Design review of a helical minibinder against a DUF2505 domain-containing protein

A lone phenylalanine was the only aromatic residue at this site on a DUF2505 domain-containing protein from Gammaproteobacteria. The rest of the site was mostly aliphatic side chains and prolines, with a lysine and an aspartate supplying charge.

Target sequence: MKFQQSLQYNKPSDEVIQLFGDPSYFERKFQKLNALAFDVLDQSSTGDQFSIKMKLTFPLSVPVPGFAKKVVGDTTTLIEQDSWDLAAKTGTLSVDIQGAPVKAVGQMKLVDQAGGCVNEISWDISCSVPLIGKKIEKLIADDIQAKGADDARVTNELLADNAGA

Starting binder, 75 residues: NDDDDEDDEIKRQLIFILRFLLRILDDGDEDNDEIIKEVLKYMKKKAKKTNGGKFKPLMKFVIKLYSKVMDRIRR

All structures and changes in binding described here came from computational modelling of the interface, and none was measured.

The binder's first helix initially placed Phe16 against target Ile97, Ala100, Pro101, Val102 and Ile136, with Phe20 nearby on Ile136 and Leu139. Binder Arg19 hydrogen-bonded to the backbone of target Val72 and Thr75, and binder Arg23 formed a salt bridge with target Asp143. The second helix met target Ile132 and Lys135, while the third covered target Phe67, Ala68 and Val71. Every replacement below was made in the binder, and each mutant was compared with the parent sequence, meaning the best design up to that point.

L21I, in the first helix, gave a predicted gain. Leu21 had made no persistent contact, whereas isoleucine grazed target Ile132. Binder Phe20 traded target Ile132 and Lys135 for Ile140, and binder Leu22 reached target Val72. The benefit may therefore have come from the neighbours settling differently against the hydrophobic surface. This mutant became the parent sequence.

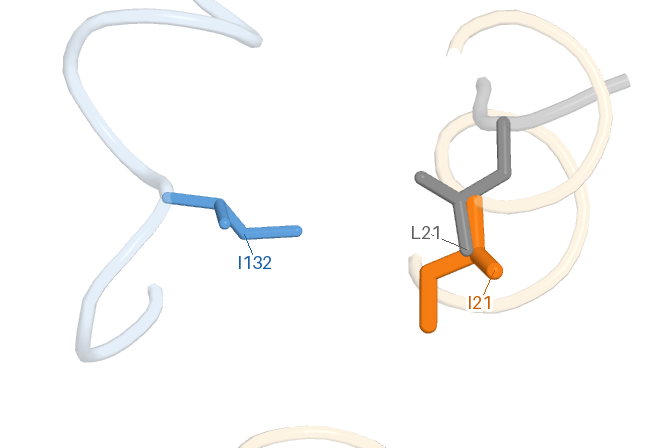
L21I beside target Ile132, with the old side chain in gray, the new one in orange and target residues in blue. These views use one predicted model apiece and draw its polar contacts as dashes; the text goes by what most predictions agree on, which may be fewer bonds.

L22R with N32L was predicted to diminish binding sharply, and the pair was dropped. Binder Leu22 had rested on target Val72, and Asn32 in the second helix had hydrogen-bonded to target Lys135. The mutant could not be placed reliably, so its contacts were unknown. A charge facing valine and a lost hydrogen bond were both plausible costs.

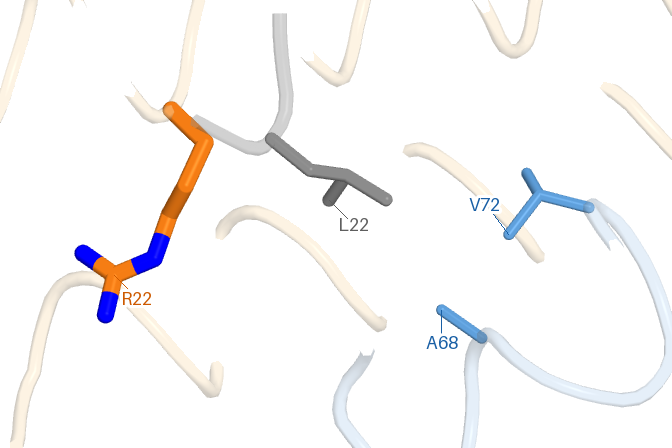
L22R laid onto the parent's pose, with target Ala68 and Val72.

The mutant combining D8N, Q13L and L58M underperformed in silico and was set aside. Position 8 stayed clear of the target, Leu13 lay against target Pro101 where glutamine had only brushed it, and Met58 kept leucine's contact with target Val71. Binder Ile35 lost target Leu131, but no single replacement could be blamed.

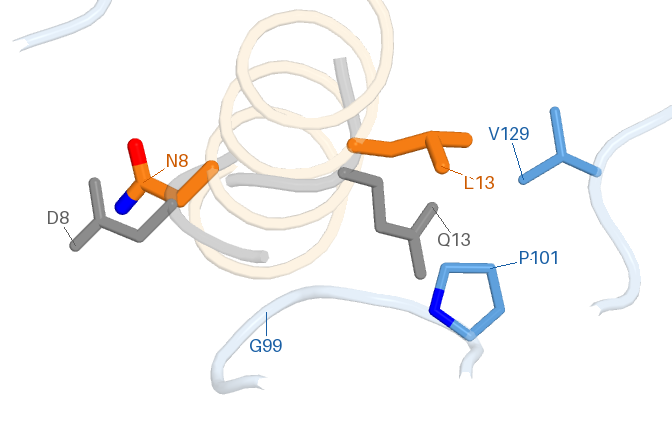
Q13L and D8N, with target Gly99, Pro101 and Val129.

N32L alone produced a predicted loss and was not kept. Leucine could not reproduce asparagine's hydrogen bond to target Lys135 and found no stable partner. Despite some new contacts elsewhere, binder Arg12, Phe16 and Ile17 lost target Gly99, Val102 and Val129, respectively. The milder penalty suggested that L22R had added to the damage in the earlier pair.

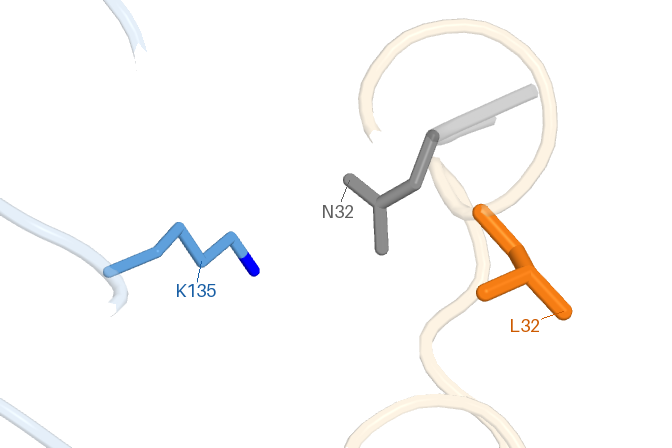
N32L with target Lys135.

F61V, in the third helix, was predicted to boost binding and entered the parent sequence. Valine touched target Phe67, Ala68 and Val71, just as phenylalanine had. Binder Lys64 and Leu65 now also met Phe67, and binder Leu22 reached target Pro65, although binder Ile15 left Val72. The smaller side chain probably let the helix settle closer around the target's aromatic ring.

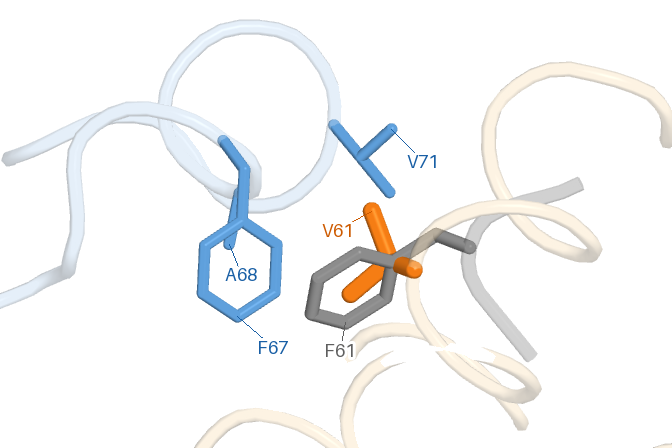
F61V with target Phe67, Ala68 and Val71.

A large predicted loss followed D3Q with R23Q, and neither was retained. Position 3 had no lasting contact in either form. Binder Arg23 had lain against target Val62 and Leu139 while pairing with Asp143, but the shorter, neutral glutamine only skimmed that region. Binder Arg19 also lost its hydrogen bond to target Thr75. Removal of the salt bridge was the likeliest cause, although it was not tested alone.

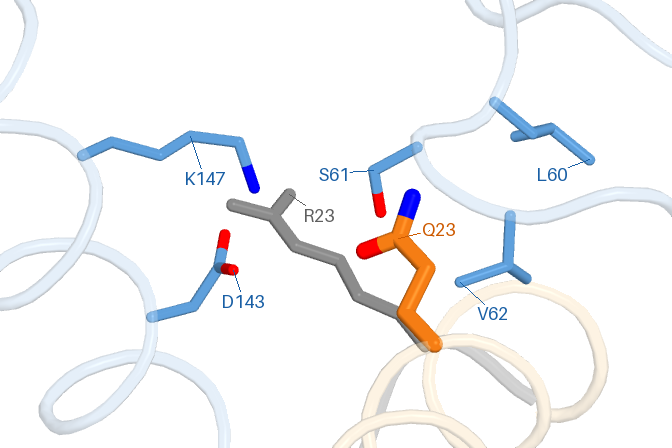
R23Q, with the old binder laid onto the new pose, beside target Leu60, Ser61, Val62, Asp143 and Lys147.

L58R was predicted to be very harmful and was discarded. Binder Leu58 had covered target Val71, and with arginine there the model found no dependable binding arrangement. A long, charged side chain presumably suited this nonpolar spot poorly.

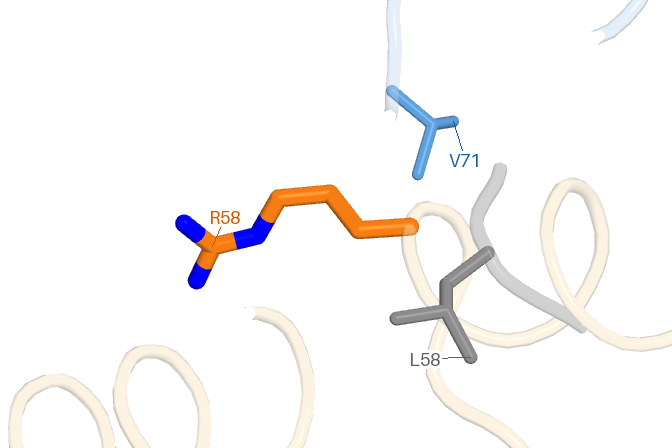
L58R laid onto the parent's pose, with target Val71.

Together, Q13L, L22I and I35A outperformed the parent sequence in silico, and all were carried forward. Leu13 settled on target Pro101, Ile22 kept target Pro65 but left Val72, and Ala35 kept target Leu131 but left Ile132. Binder Ile15 regained Val72, and binder Asp29 formed a salt bridge with target Lys135. The credit could not be divided, but Q13L was evidently compatible with a gain despite its earlier company.

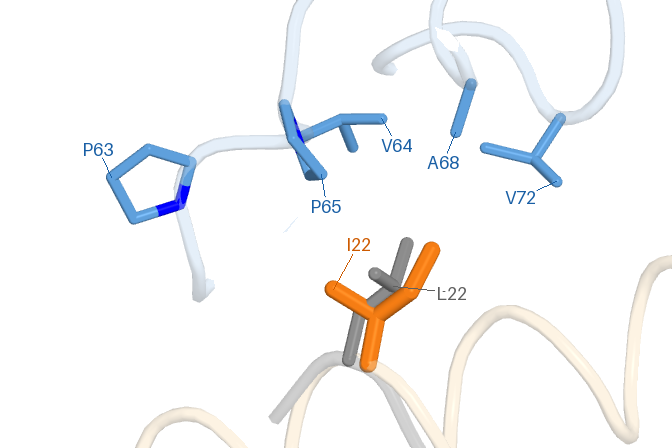
L22I with target Pro63, Val64, Pro65, Ala68 and Val72.

D27Q with G53K was predicted to be helpful, and both joined the parent sequence. Binder Asp27 had scarcely reached target Lys135, whereas the longer glutamine hydrogen-bonded to it, so reach may have mattered more than opposite charge. Position 53 stayed off the target, but lysine favors a helix more than glycine does and might have contributed through the fold.

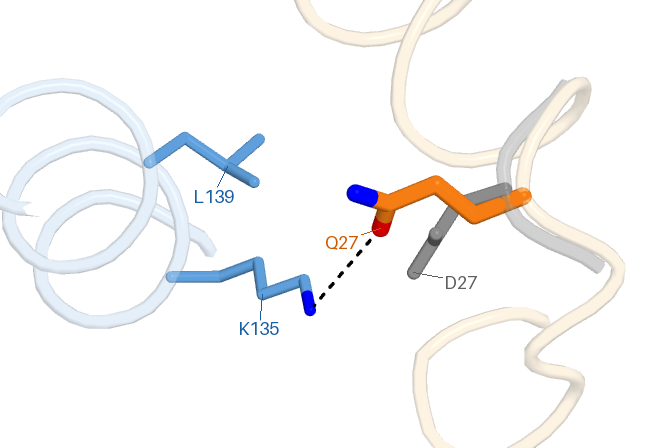
D27Q with target Lys135 and Leu139.

K37A was predicted to be harmless, with no gain to justify keeping it. Neither side chain at this second-helix position engaged the target, which fitted the unchanged outcome.

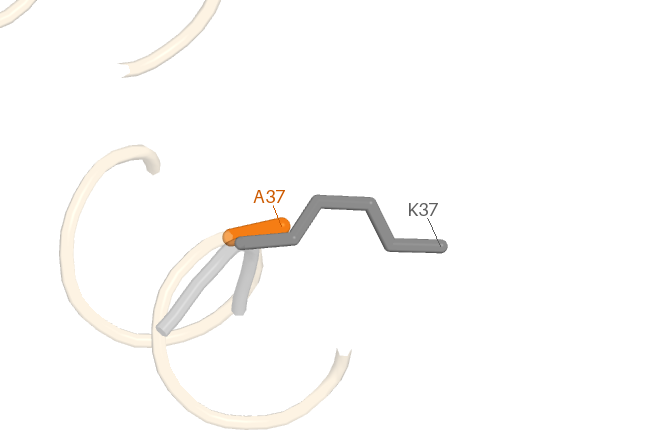
K37A, with no target residue close enough to be drawn.

R12Q, R23Q and L58M in combination were predicted to diminish binding and were left behind. Gln12 loosened the contact with target Gly99, while Met58 stayed on target Val71. Gln23 still touched target Val62 and Leu139, but lacked arginine's salt bridge to Asp143 and its hydrogen bond to the Leu139 backbone. Binder Ile21 also lost target Ile132. Position 23 was again a suspect, although L58M too had appeared in an earlier loss.

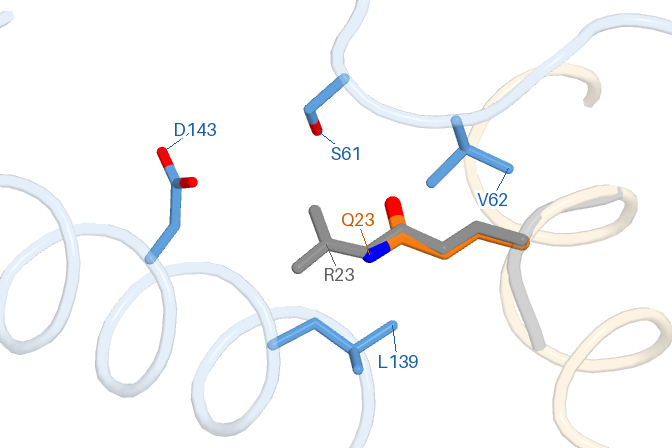
R23Q with target Ser61, Val62, Leu139 and Asp143.

Restoring the original leucine with I22L led to a predicted loss, so isoleucine stayed. Both side chains touched target Pro65, but with leucine the neighbouring binder Ile21 came away from target Ile132. Isoleucine's branching near the backbone may have positioned this stretch of helix better. The reversal also supported a role for L22I in the earlier combined gain.

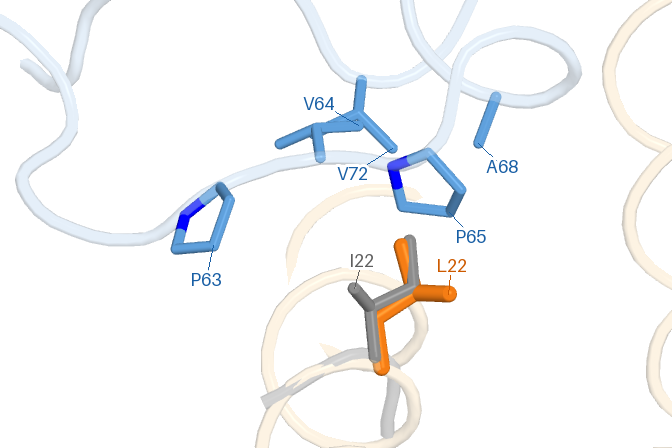
I22L with target Pro63, Val64, Pro65, Ala68 and Val72.

L58V left predicted binding about the same and was not adopted. Valine maintained leucine's contact with target Val71. Set against the arginine result, this suggested that the position could accept a smaller side chain if it stayed nonpolar.

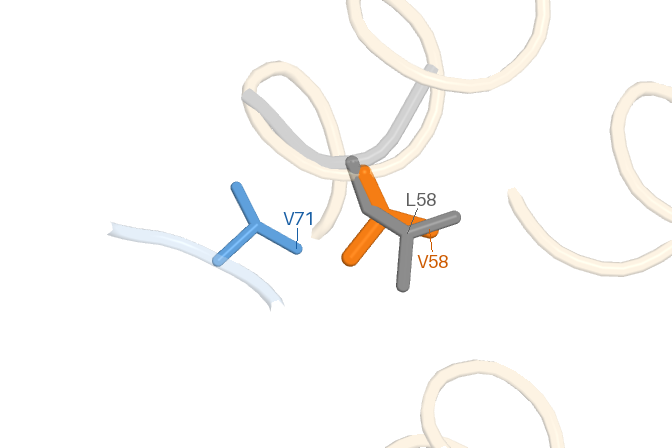
L58V with target Val71.

The I24L and A35T mutant badly underperformed in silico and went no further. Leu24 added target Ile132 to isoleucine's contacts with Lys135 and Leu139, while Thr35 only grazed target Leu131. Meanwhile binder Phe16 lost target Pro101, Ile21 lost target Ile132, and Gln27 lost its hydrogen bond to target Lys135. Either replacement could have disturbed the fit, and the added contact did not compensate.

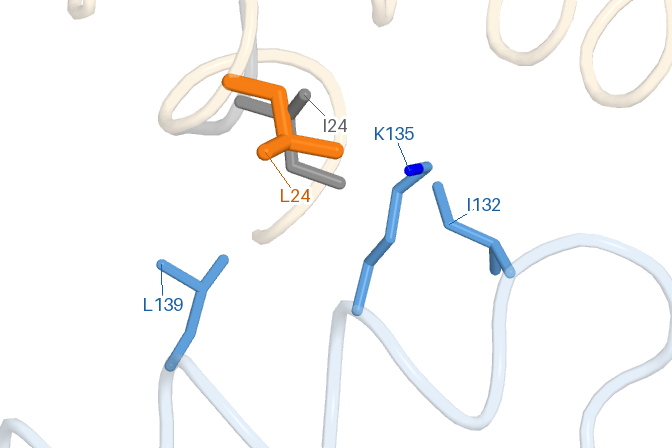
I24L with target Ile132, Lys135 and Leu139.

P57V, in the third helix, brought neither a predicted gain nor a loss, and proline remained. Valine sat more firmly on target Val71, but binder Leu58 and Val61 already covered that residue, perhaps leaving little to gain.

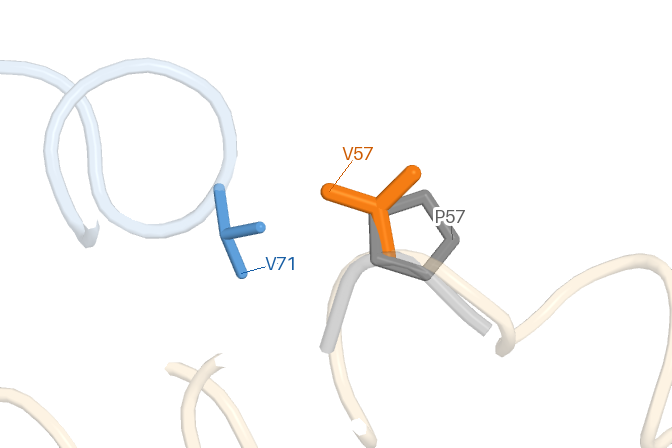
P57V with target Val71.

R12Q, D26G and E38D were together predicted to be harmless, and the parent sequence was left unchanged. Gln12 gave up target Gly99, Gly26 lost a faint contact with target Val62, and Asp38 brushed target Leu131 as glutamate had. These contacts appeared dispensable, making R12Q a less likely cause of the earlier loss with R23Q and L58M.

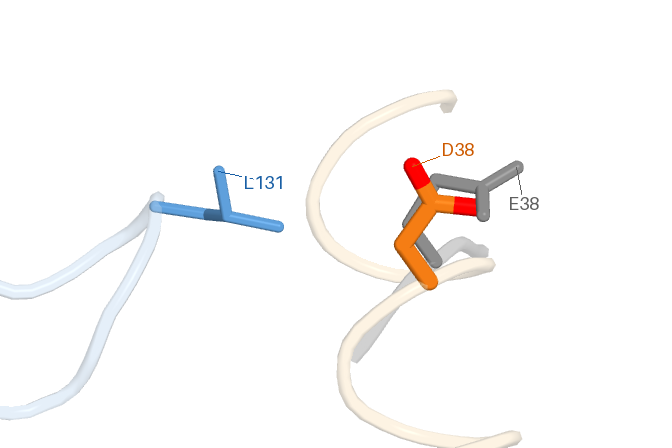
E38D with target Leu131.

The best design overall carried Q13L, L21I, L22I, D27Q, I35A, G53K and F61V. It outperformed the starting binder in silico by a wide margin, and its interface was predicted with confidence.

Final binder: NDDDDEDDEIKRLLIFILRFIIRILDQGDEDNDEAIKEVLKYMKKKAKKTNGKKFKPLMKVVIKLYSKVMDRIRR

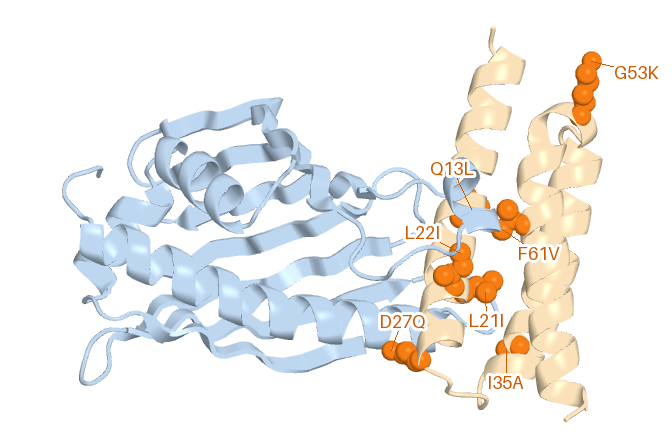
The final complex, with the target in pale blue, the binder in pale orange and side chains that differ from the start as orange spheres.

The predictions favored a largely hydrophobic first helix as the main binding surface. Binder Phe16 and Phe20 covered the target patch around Ile97, Pro101, Val102, Ile136, Leu139 and Ile140, and binder Arg19 bonded to the backbone of target Val72 and Thr75, although none of these was varied. Isoleucine was preferred to leucine at binder positions 21 and 22, facing target Ile132 and Pro65. On the third helix, valine was preferred to phenylalanine at position 61 beside target Phe67, and either leucine or valine served at position 58 against target Val71.

At the target's charged residues, the predictions favored polar partners with enough reach: binder Arg23 for Asp143, and Gln27 and Asn32 near Lys135, with the evidence for positions 23 and 27 coming only from combined replacements. They argued against arginine at position 58 and probably 22, leucine at 32, glutamine at 23, and the pairing of Leu24 with Thr35. Binder positions 12, 26, 37, 38 and 57 appeared tolerant of the replacements tried, but offered no predicted gain.